# A minibinder against an HxlR family regulator from Methanococcus maripaludis

The target is a DNA-binding HxlR family transcriptional regulator from Methanococcus maripaludis, possibly just one domain of it: MILKVLSKKNMKEILELLYKHDELYFSQFLQKLGLNHNTISRVLNELIDLEMVSKREDDTGGHKLSKTYYKITEKGKKVIIFYELESVFEDLKPDQKIVYQIVSK

The starting design is a 72-residue minibinder: QLYFILRIESKDGVREFPFSETKKSKKFLKKVKKIIKKLNKAGKKGEKKKIKKYARELLDILAEAFLFEDDQ

Folding the sequences together gives this model.
């Protein structure tokens, strides 16, 4: 069930974008995606609640408008592996076979 | 330490997906084996709806085991 939520187009797009760039501030999402402000804000907050994304405020201080920066977490990077698996499993071809192995190290 | 590794074997080679170190019960492994068997069967027959169904089931089981329980 949770992967169904995480695989929604907007969530996947935003998380993959952060994986590619490591860190972005809010307006960069607007520039890079064809999504509106409210959609991006909602999805980022959902990803933060899931601990897939973290945010930080610009720490320079002063009276200038601060920027909020968003970064993929280690948990979010694990989700990227599941996006790849989703693609592979859903497109499983007749010549392909899935196996598993338990390895002790 | 035990590692769970998925492999996709094909005529072109093998792709490996290593998961985190963790202990998994015999019940979990039996469930995964059963779903993998169904998914492989559907894939061989080209049954797209069944492939999507079993792929979803397998992904959900793996995410529950390795995405949410990997914080130990």
């Amino acid at each position: 069930m949770i992967l169904k939520v995480l695989s929604k187009k907007n969530m996947k797009e935003i998380l993959e974008l952060l994986y590619k760039h490591d860190e972005l501030y809010f307006s960069q999402f607007l520039q890079k995606l064809g999504l509106n402000h409210n959609t991006i804000s909602r999805v980022l907050n959902e990803l933060i609640d899931l601990e897939m994304v973290s945010k930080r405020e610009d720490d320079t201080g002063g009276h200038k408008l601060s920027k909020t920066y968003y970064k993929i977490t280690e948990k979010g990077k694990k989700v990227i592996i599941f996006y790849e698996l989703e693609s592979v499993f859903e497109d499983l071809k007749p010549d392909q076979k899935i196996v598993y192995q338990i390895v002790s190290k | 330490q035990l590692y769970f590794i998925l492999r996709i074997e094909s005529k072109d080679g093998v792709r490996e997906f290593p998961f985190s170190e963790t202990k998994k019960s015999k019940k979990f492994l039996k469930k995964v084996k059963k779903i993998i068997k169904k998914l492989n069967k559907a894939g061989k027959k080209g049954e797209k709806k069944k492939i999507k169904k079993y792929a979803r089931e397998l992904l959900d089981i793996l995410a529950e085991a390795f995405l949410f329980e990997d914080d130990q």

The site combines a strand and a helical surface. The binder's first strand pairs, backbone to backbone, with the target strand running from K97 to K105, and its first helix covers target I98 and Y100. Its second strand and second helix lie against the target helix spanning K75 to E90, with the second helix also reaching the target's N-terminus.

All structures and outcomes here are computed predictions of binding, not measurements. Replacements are always in the binder, and each variant is made from, and compared with, the best design so far.

## The paired strand and the helical face

The first variant combines E to K at position 9 with A to I at position 63. Binder E9 pairs with the backbone of target K97 and rests on target V99, while binder A63 sits against target L3 and F82. The ranking hardly moves, and neither replacement is kept. Both new residues retain the old contacts, which suggests that the charge at position 9 matters little.

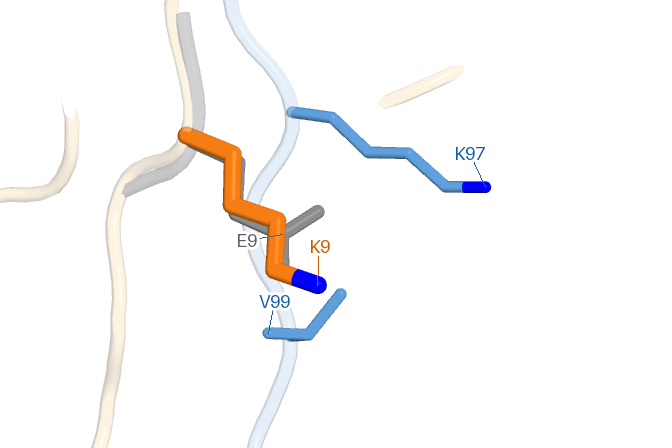
E to K at position 9, with the old side chain in gray, the new one in orange, and target K97 and V99 in blue. Throughout, dashed lines are the polar contacts of just the one model drawn; the text goes by what most predictions agree on, which may be fewer bonds.

Next come L to M at position 62 and L to I at position 67, both in the second helix. The first leucine touches target F82 and F89, the second target K78, V79 and F82. This variant ranks better and becomes the best design so far. Binder M62 holds on to target F82 but not F89, and binder I67 adds target K75 to the leucine's partners. Isoleucine may fit this stretch of helix more closely, though either replacement could be responsible.

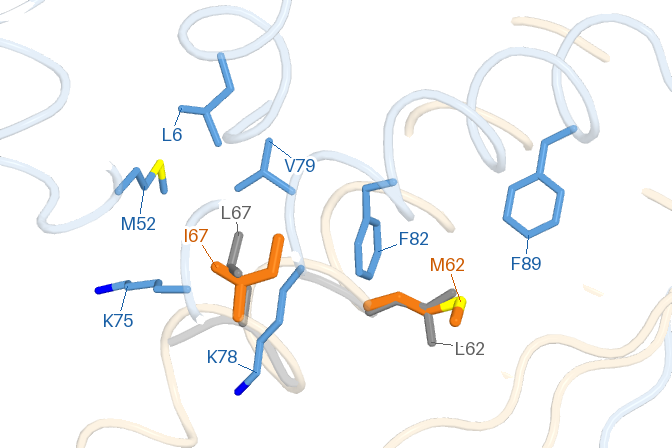
L to I at position 67 and L to M at position 62, with target residues including K75, K78, V79, F82 and F89.

In the first strand, L to M at position 6 is paired with S to Y at position 10. Binder L6 lies against target F89 and I98, and binder S10 only grazes target D95 and Q96. The variant ranks about level and is dropped. Methionine keeps the leucine's partners and tyrosine settles on target Q96, but binder I8 trades target Q96 and I98 for F89, so the packing seems merely redistributed.

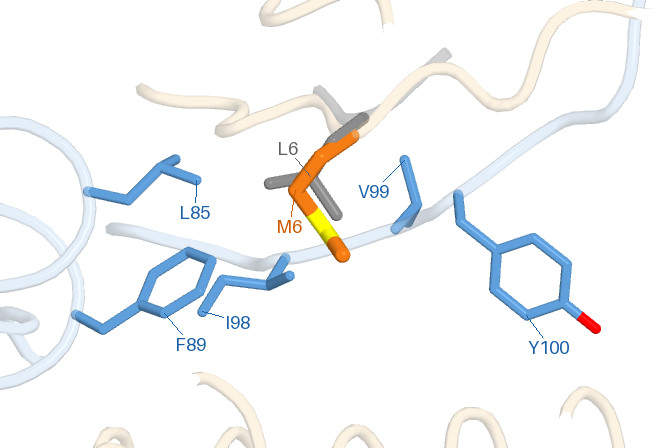
L to M at position 6, among target L85, F89, I98, V99 and Y100.

D to E at position 60 lengthens an acidic side chain that just brushes target M1 and L3. The rank is essentially unchanged, so aspartate stays. Glutamate hydrogen-bonds to the backbone of target M1, I2 and L3 and lies against the first two. Perhaps those bonds only repay the cost of taking a carboxylate away from water.

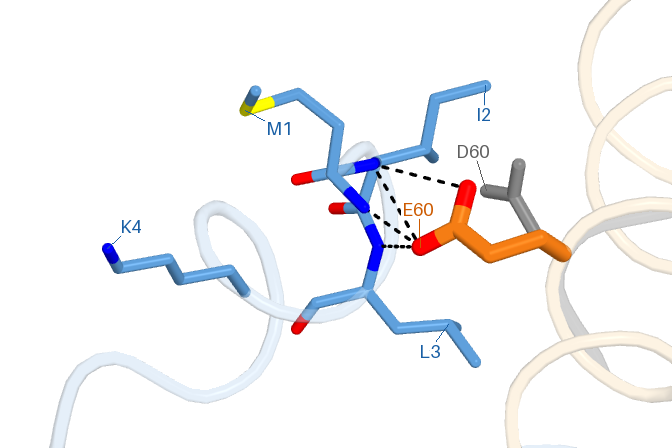
D to E at position 60, beside target M1, I2, L3 and K4.

G to S at position 43 comes with K to M at position 52. Both old residues are peripheral, the glycine near target L92, K93 and P94 and the lysine near target E90. This ranks much as before and is set aside. Serine meets target L92 and bonds to the backbone of K93, and methionine reaches target F89 and E90. Meanwhile binder L39 loses target L92 and binder L6 loses target F89, so the gains may be offset.

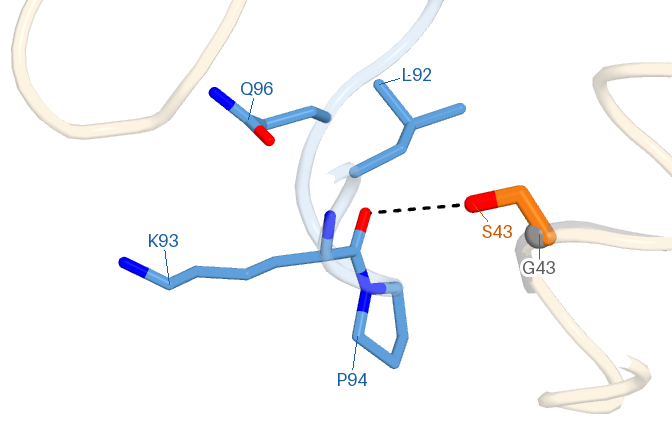
G to S at position 43, near target L92, K93, P94 and Q96.

## Along the target strand and at the rim

Two binder loops change together, with K to P at position 11 and E to L at position 21. The lysine makes only glancing contact with target D95, and the glutamate has no consistent partner. The result ranks better, and both replacements are carried forward. Proline now rests on target D95 and leucine on target I102, while binder S10 gains a hydrogen bond to target Q96. Proline may stiffen the turn after the paired strand, and leucine may cover an exposed hydrophobic side chain; their shares cannot be separated here.

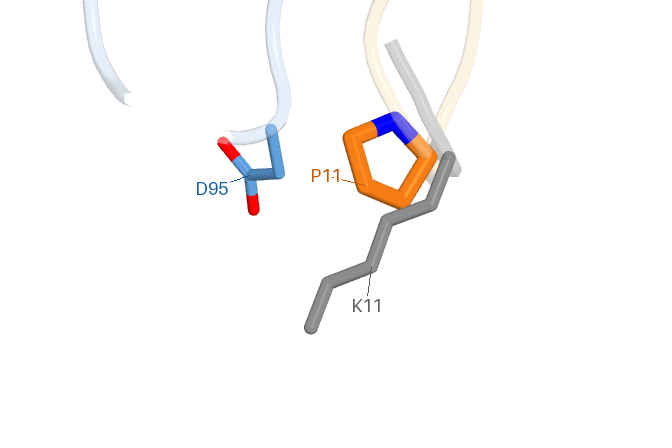
K to P at position 11, next to target D95.

The next variant has F to V at position 4 and D to K at position 71. Binder F4 lies against target Y100, and binder D71 forms a salt bridge with target K75. It ranks far worse and is discarded. Valine scarcely reaches target Y100, Q101 or I102, and the new lysine puts a positive charge near target K75. Lost aromatic packing and charge repulsion are both plausible causes.

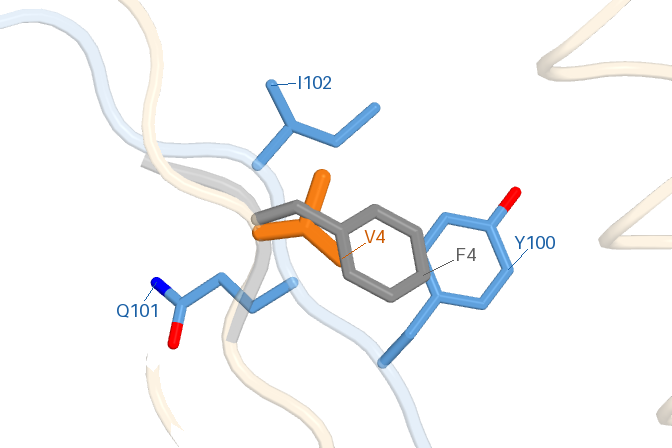
F to V at position 4, opposite target Y100, Q101 and I102.

E to Q at position 9 is tried with K to H at position 44. The glutamate contacts target K97 and V99, and the lysine skims target P94. There is no real change in rank, and neither is retained. The contacts stay the same too, another sign that position 9 can do without its negative charge.

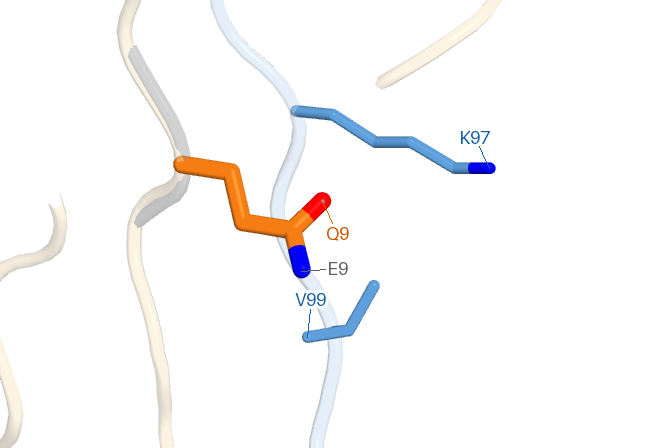
E to Q at position 9, with target K97 and V99.

K to R at position 52 alters a residue at the fringe of target E90. The variant ties, roughly, with the best design so far, which keeps its lysine. Arginine engages target E90 no more closely, so exchanging one positive group for another appears to add little.

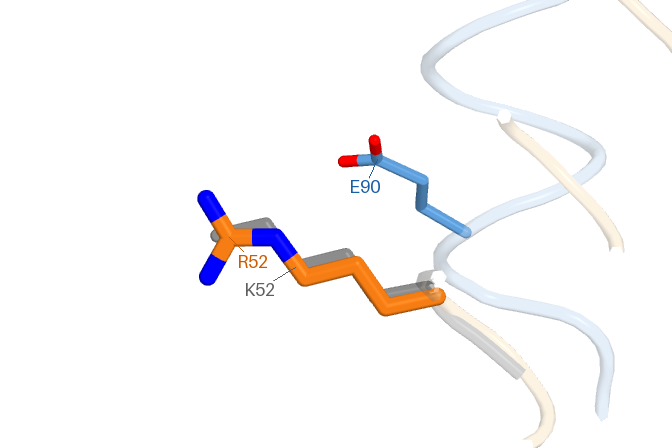
K to R at position 52, near target E90.

## The target's N-terminus

D to V at position 60 replaces an aspartate that, in the best design so far, leans on target M1. This ranks better, and valine is kept. It contacts target L3, while binder R56 also gains target L3 and binder A63 gains target I2. As the only replacement, valine gets the credit. Since glutamate's hydrogen bonds bring no benefit here, the likely advantage is compact nonpolar packing against the target's hydrophobic first residues.

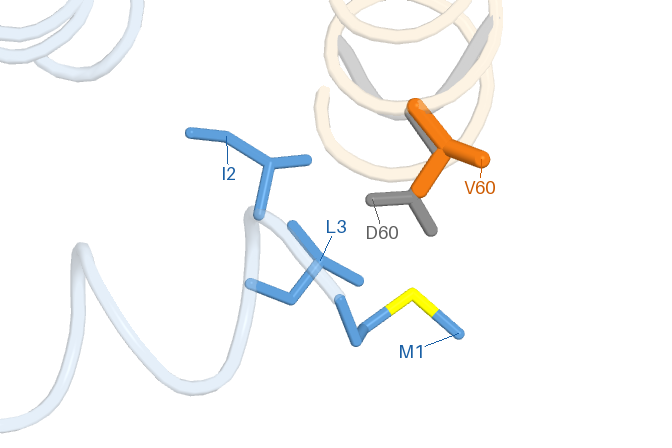
D to V at position 60, beside target M1, I2 and L3.

P to K at position 11 restores the original loop residue, alongside A to E at position 63. The proline touches target D95, and the alanine target I2 and F82. The pair ranks far worse and is rejected. Lysine still contacts target D95. Glutamate lies among target M1, I2 and F82 and bonds to the I2 backbone, but binder R56 and L59 both lose target L3. The earlier variant with isoleucine at 63 holds its rank, so charge in a nonpolar patch is a likelier problem than size. Losing the proline may also contribute.

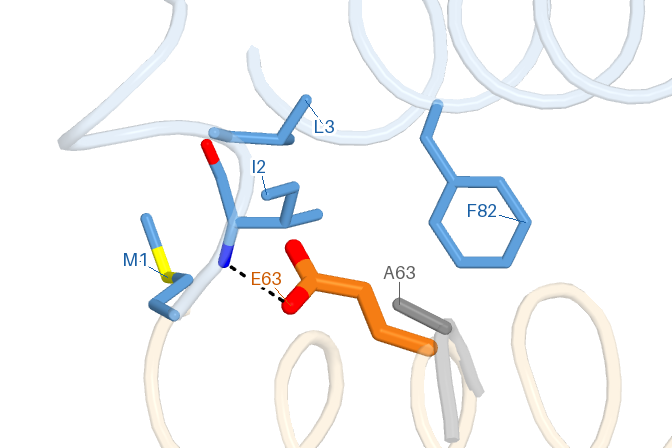
A to E at position 63, among target M1, I2, L3 and F82.

## The strand's side chains and the surface around target F89

E to A at position 9 and I to V at position 51 both shorten side chains. Binder E9 contacts target K97 and V99, and binder I51 touches target E90. The variant ranks worse and is not kept. Alanine preserves the backbone bond to target K97 but no longer reaches V99, while valine still meets target E90. Glutamate, lysine and glutamine all cover target V99, so length may be what position 9 needs, although the smaller residue at 51 could share the blame.

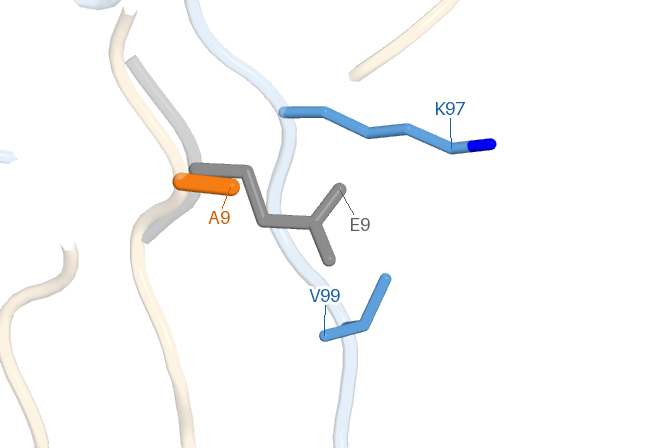
E to A at position 9, with target K97 and V99.

L to Y at position 39 is combined with R to V at position 56. The leucine nestles among target F89, L92 and I98; the arginine touches target L3 and forms a salt bridge with target E90. This one ranks far worse, and both old residues stay. Tyrosine keeps target L92 and I98, adds K97 and bonds to the Q96 backbone, but leaves F89. Valine makes no lasting contact. The cost probably comes from a disturbed hydrophobic cluster, the missing salt bridge, or both.

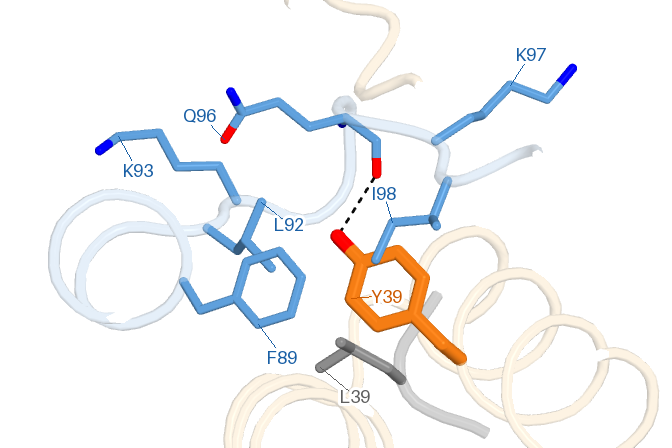
L to Y at position 39, surrounded by target F89, L92, K93, Q96, K97 and I98.

Next are F to M at position 4 and L to Y at position 29. Binder F4 now contacts target Y100 and I102, and binder L29 also touches target I102. The combination ranks worse and is dropped. Both new residues keep those partners, so the contacts do not explain the decline. A preference for an aromatic ring at position 4 would fit this and the valine variant, but neither tests it alone.

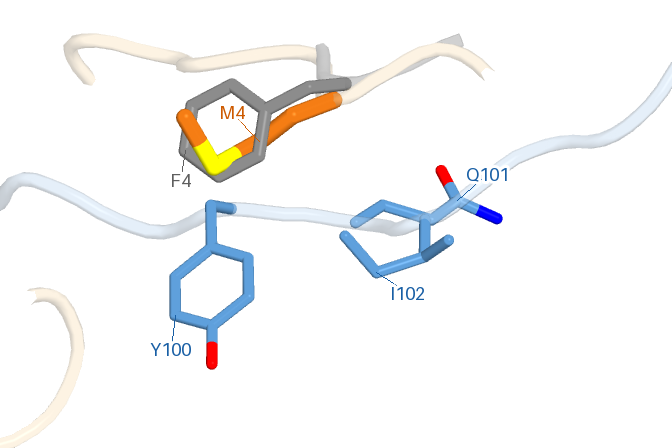
F to M at position 4, opposite target Y100, Q101 and I102.

Y to W at position 3 comes with G to V at position 43. The tyrosine pairs with the backbone of target V103 and lies along target K105, while the glycine skirts the target loop from L92 to P94. The variant ranks worse, leaving the best design so far unchanged. Tryptophan adds packing with target V103, and valine meets target L92 and P94, yet binder L39 loses target F89 and L92. A branched side chain at 43 may prop the first helix away from the target more than serine does, though the tryptophan cannot be cleared.

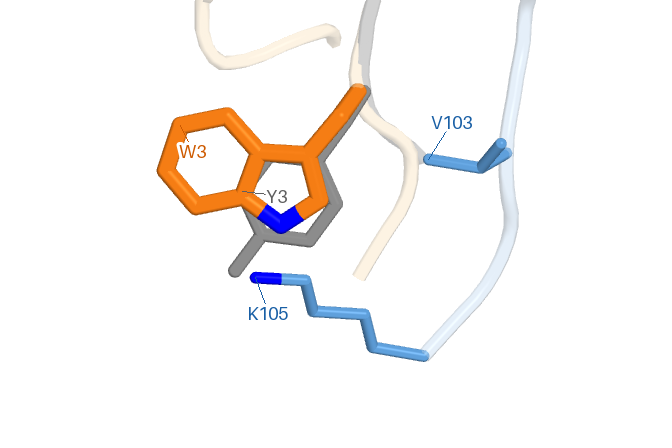
Y to W at position 3, beside target V103 and K105.

A to W at position 55 changes a second-helix residue that sits against target F89 and E90. On its own it ranks far worse, so alanine remains. Tryptophan contacts target E86 and F89, and distant contacts slip, including the hydrogen bond from binder R7 to target Q101 and the packing of binder R15 with target E84. The helices probably approach too closely here to admit an indole ring without shifting the binder.

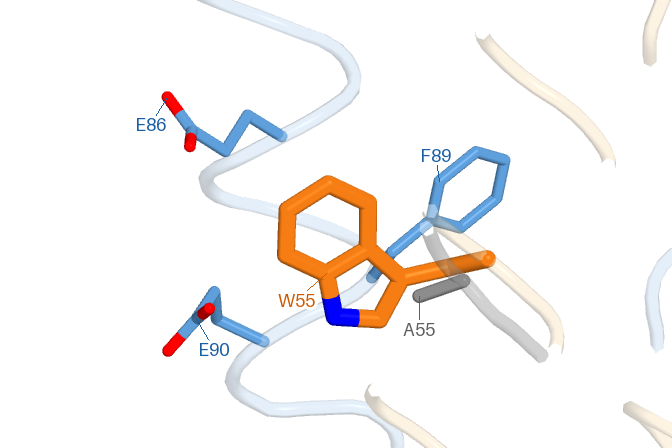
A to W at position 55, against target E86, F89 and E90.

## The helix around target F82 and the strand pairing

F to L at position 19 is paired with F to W at position 68. Binder F19 covers target I81, F82 and L85, and binder F68 touches target M52. The variant ranks about the same and is not adopted. Leucine retains only target I81, while tryptophan moves over to target M1, I2 and K75. A loss at one position may balance a gain at the other, or neither may matter much.

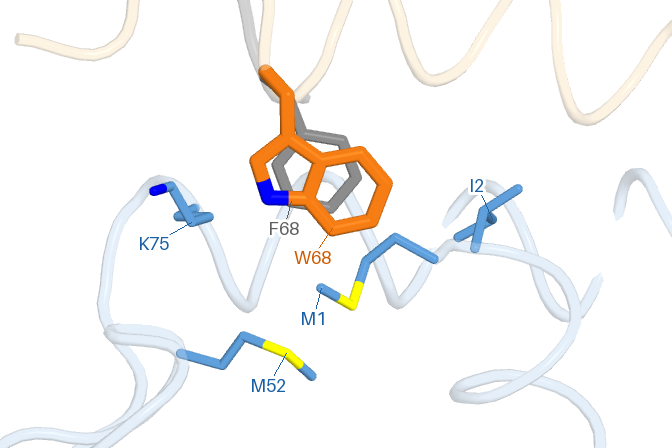
F to W at position 68, with target M1, I2, M52 and K75.

R to L at position 7 is tried with K to E at position 52. The arginine pairs with the backbone of target V99 and hydrogen-bonds to target Q101; the lysine is just within reach of target E90. Together they rank worse, and neither is carried forward. Leucine keeps the backbone pairing and lies on target V99 and Q101 but cannot make the side-chain hydrogen bond, and glutamate finds no stable partner. The lost bond may matter, as may a negative charge near target E90, since variants with methionine or arginine at 52 hold their rank.

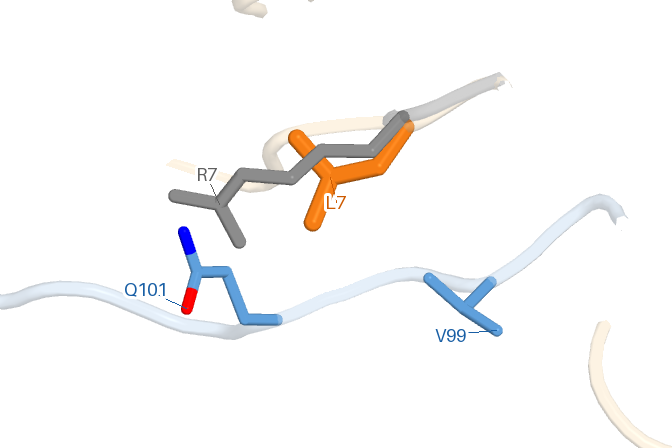
R to L at position 7, across from target V99 and Q101.

Y to F at position 3 accompanies I to P at position 67. Binder Y3 contacts target V103 and K105, and binder I67 fits among target K75, K78, V79 and F82. The variant ranks far worse and is discarded. Phenylalanine keeps the backbone bond to target V103 but loses K105. Proline holds none of the isoleucine's contacts, and neighbouring binder F66 loses its backbone hydrogen bond to target K78. Proline tends to disrupt helices, making it the likelier cause, although it is not tested separately.

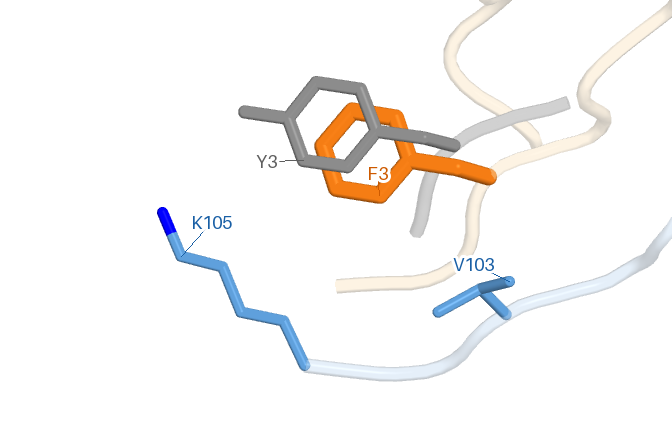
Y to F at position 3, beside target V103 and K105.

## The whole interface

The best design overall ranks far better than the starting one, and its interface is predicted with confidence. It carries K to P at position 11, E to L at position 21, D to V at position 60, L to M at position 62 and L to I at position 67.

Its sequence is: QLYFILRIESPDGVREFPFSLTKKSKKFLKKVKKIIKKLNKAGKKGEKKKIKKYARELLVIMAEAFIFEDDQ

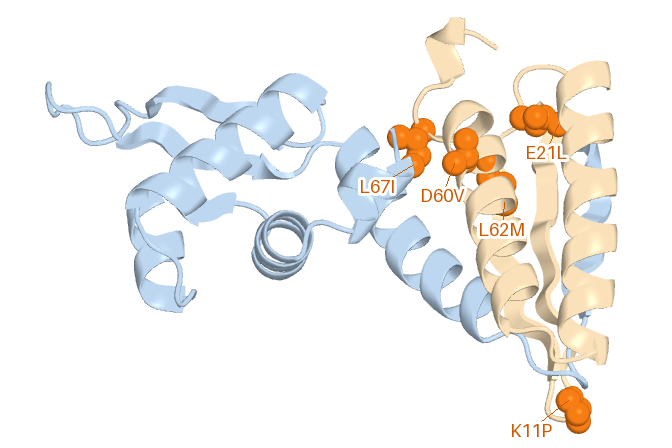
The final complex, with the target in pale blue, the binder in pale orange, and side chains that differ from the start as orange spheres.

The predictions favor a binder that pairs with the target strand from K97 to K105 and covers the adjoining hydrophobic surface. On the binder's strand, that means keeping tyrosine at 3, phenylalanine at 4, a hydrogen-bonding arginine at 7, and a side chain at 9 long enough to reach target V99, whatever its charge. Proline at 11 and leucine at 21, favored as a pair, extend the coverage to target D95 and I102.

On the helical face, binder L6, L39, A55, L58, L59 and M62 surround target F89, while binder F19, M62, A63 and I67 gather around target F82. The clearest predicted preferences, each from a lone replacement, are for small alanine over tryptophan at 55 and nonpolar valine over an acid at 60. Paired replacements point less firmly to leucine at 39, arginine at 56 opposite target E90, a nonpolar residue at 63 and a branched aliphatic one at 67.

The predictions disfavor bulk where the helices meet and, with the same caution about pairs, an acid at 63, proline at 67, and like charges beside target K75 or E90. Extra hydrogen bonds at the rim do not by themselves improve predicted binding; the variants that rank better all involve nonpolar side chains of modest size.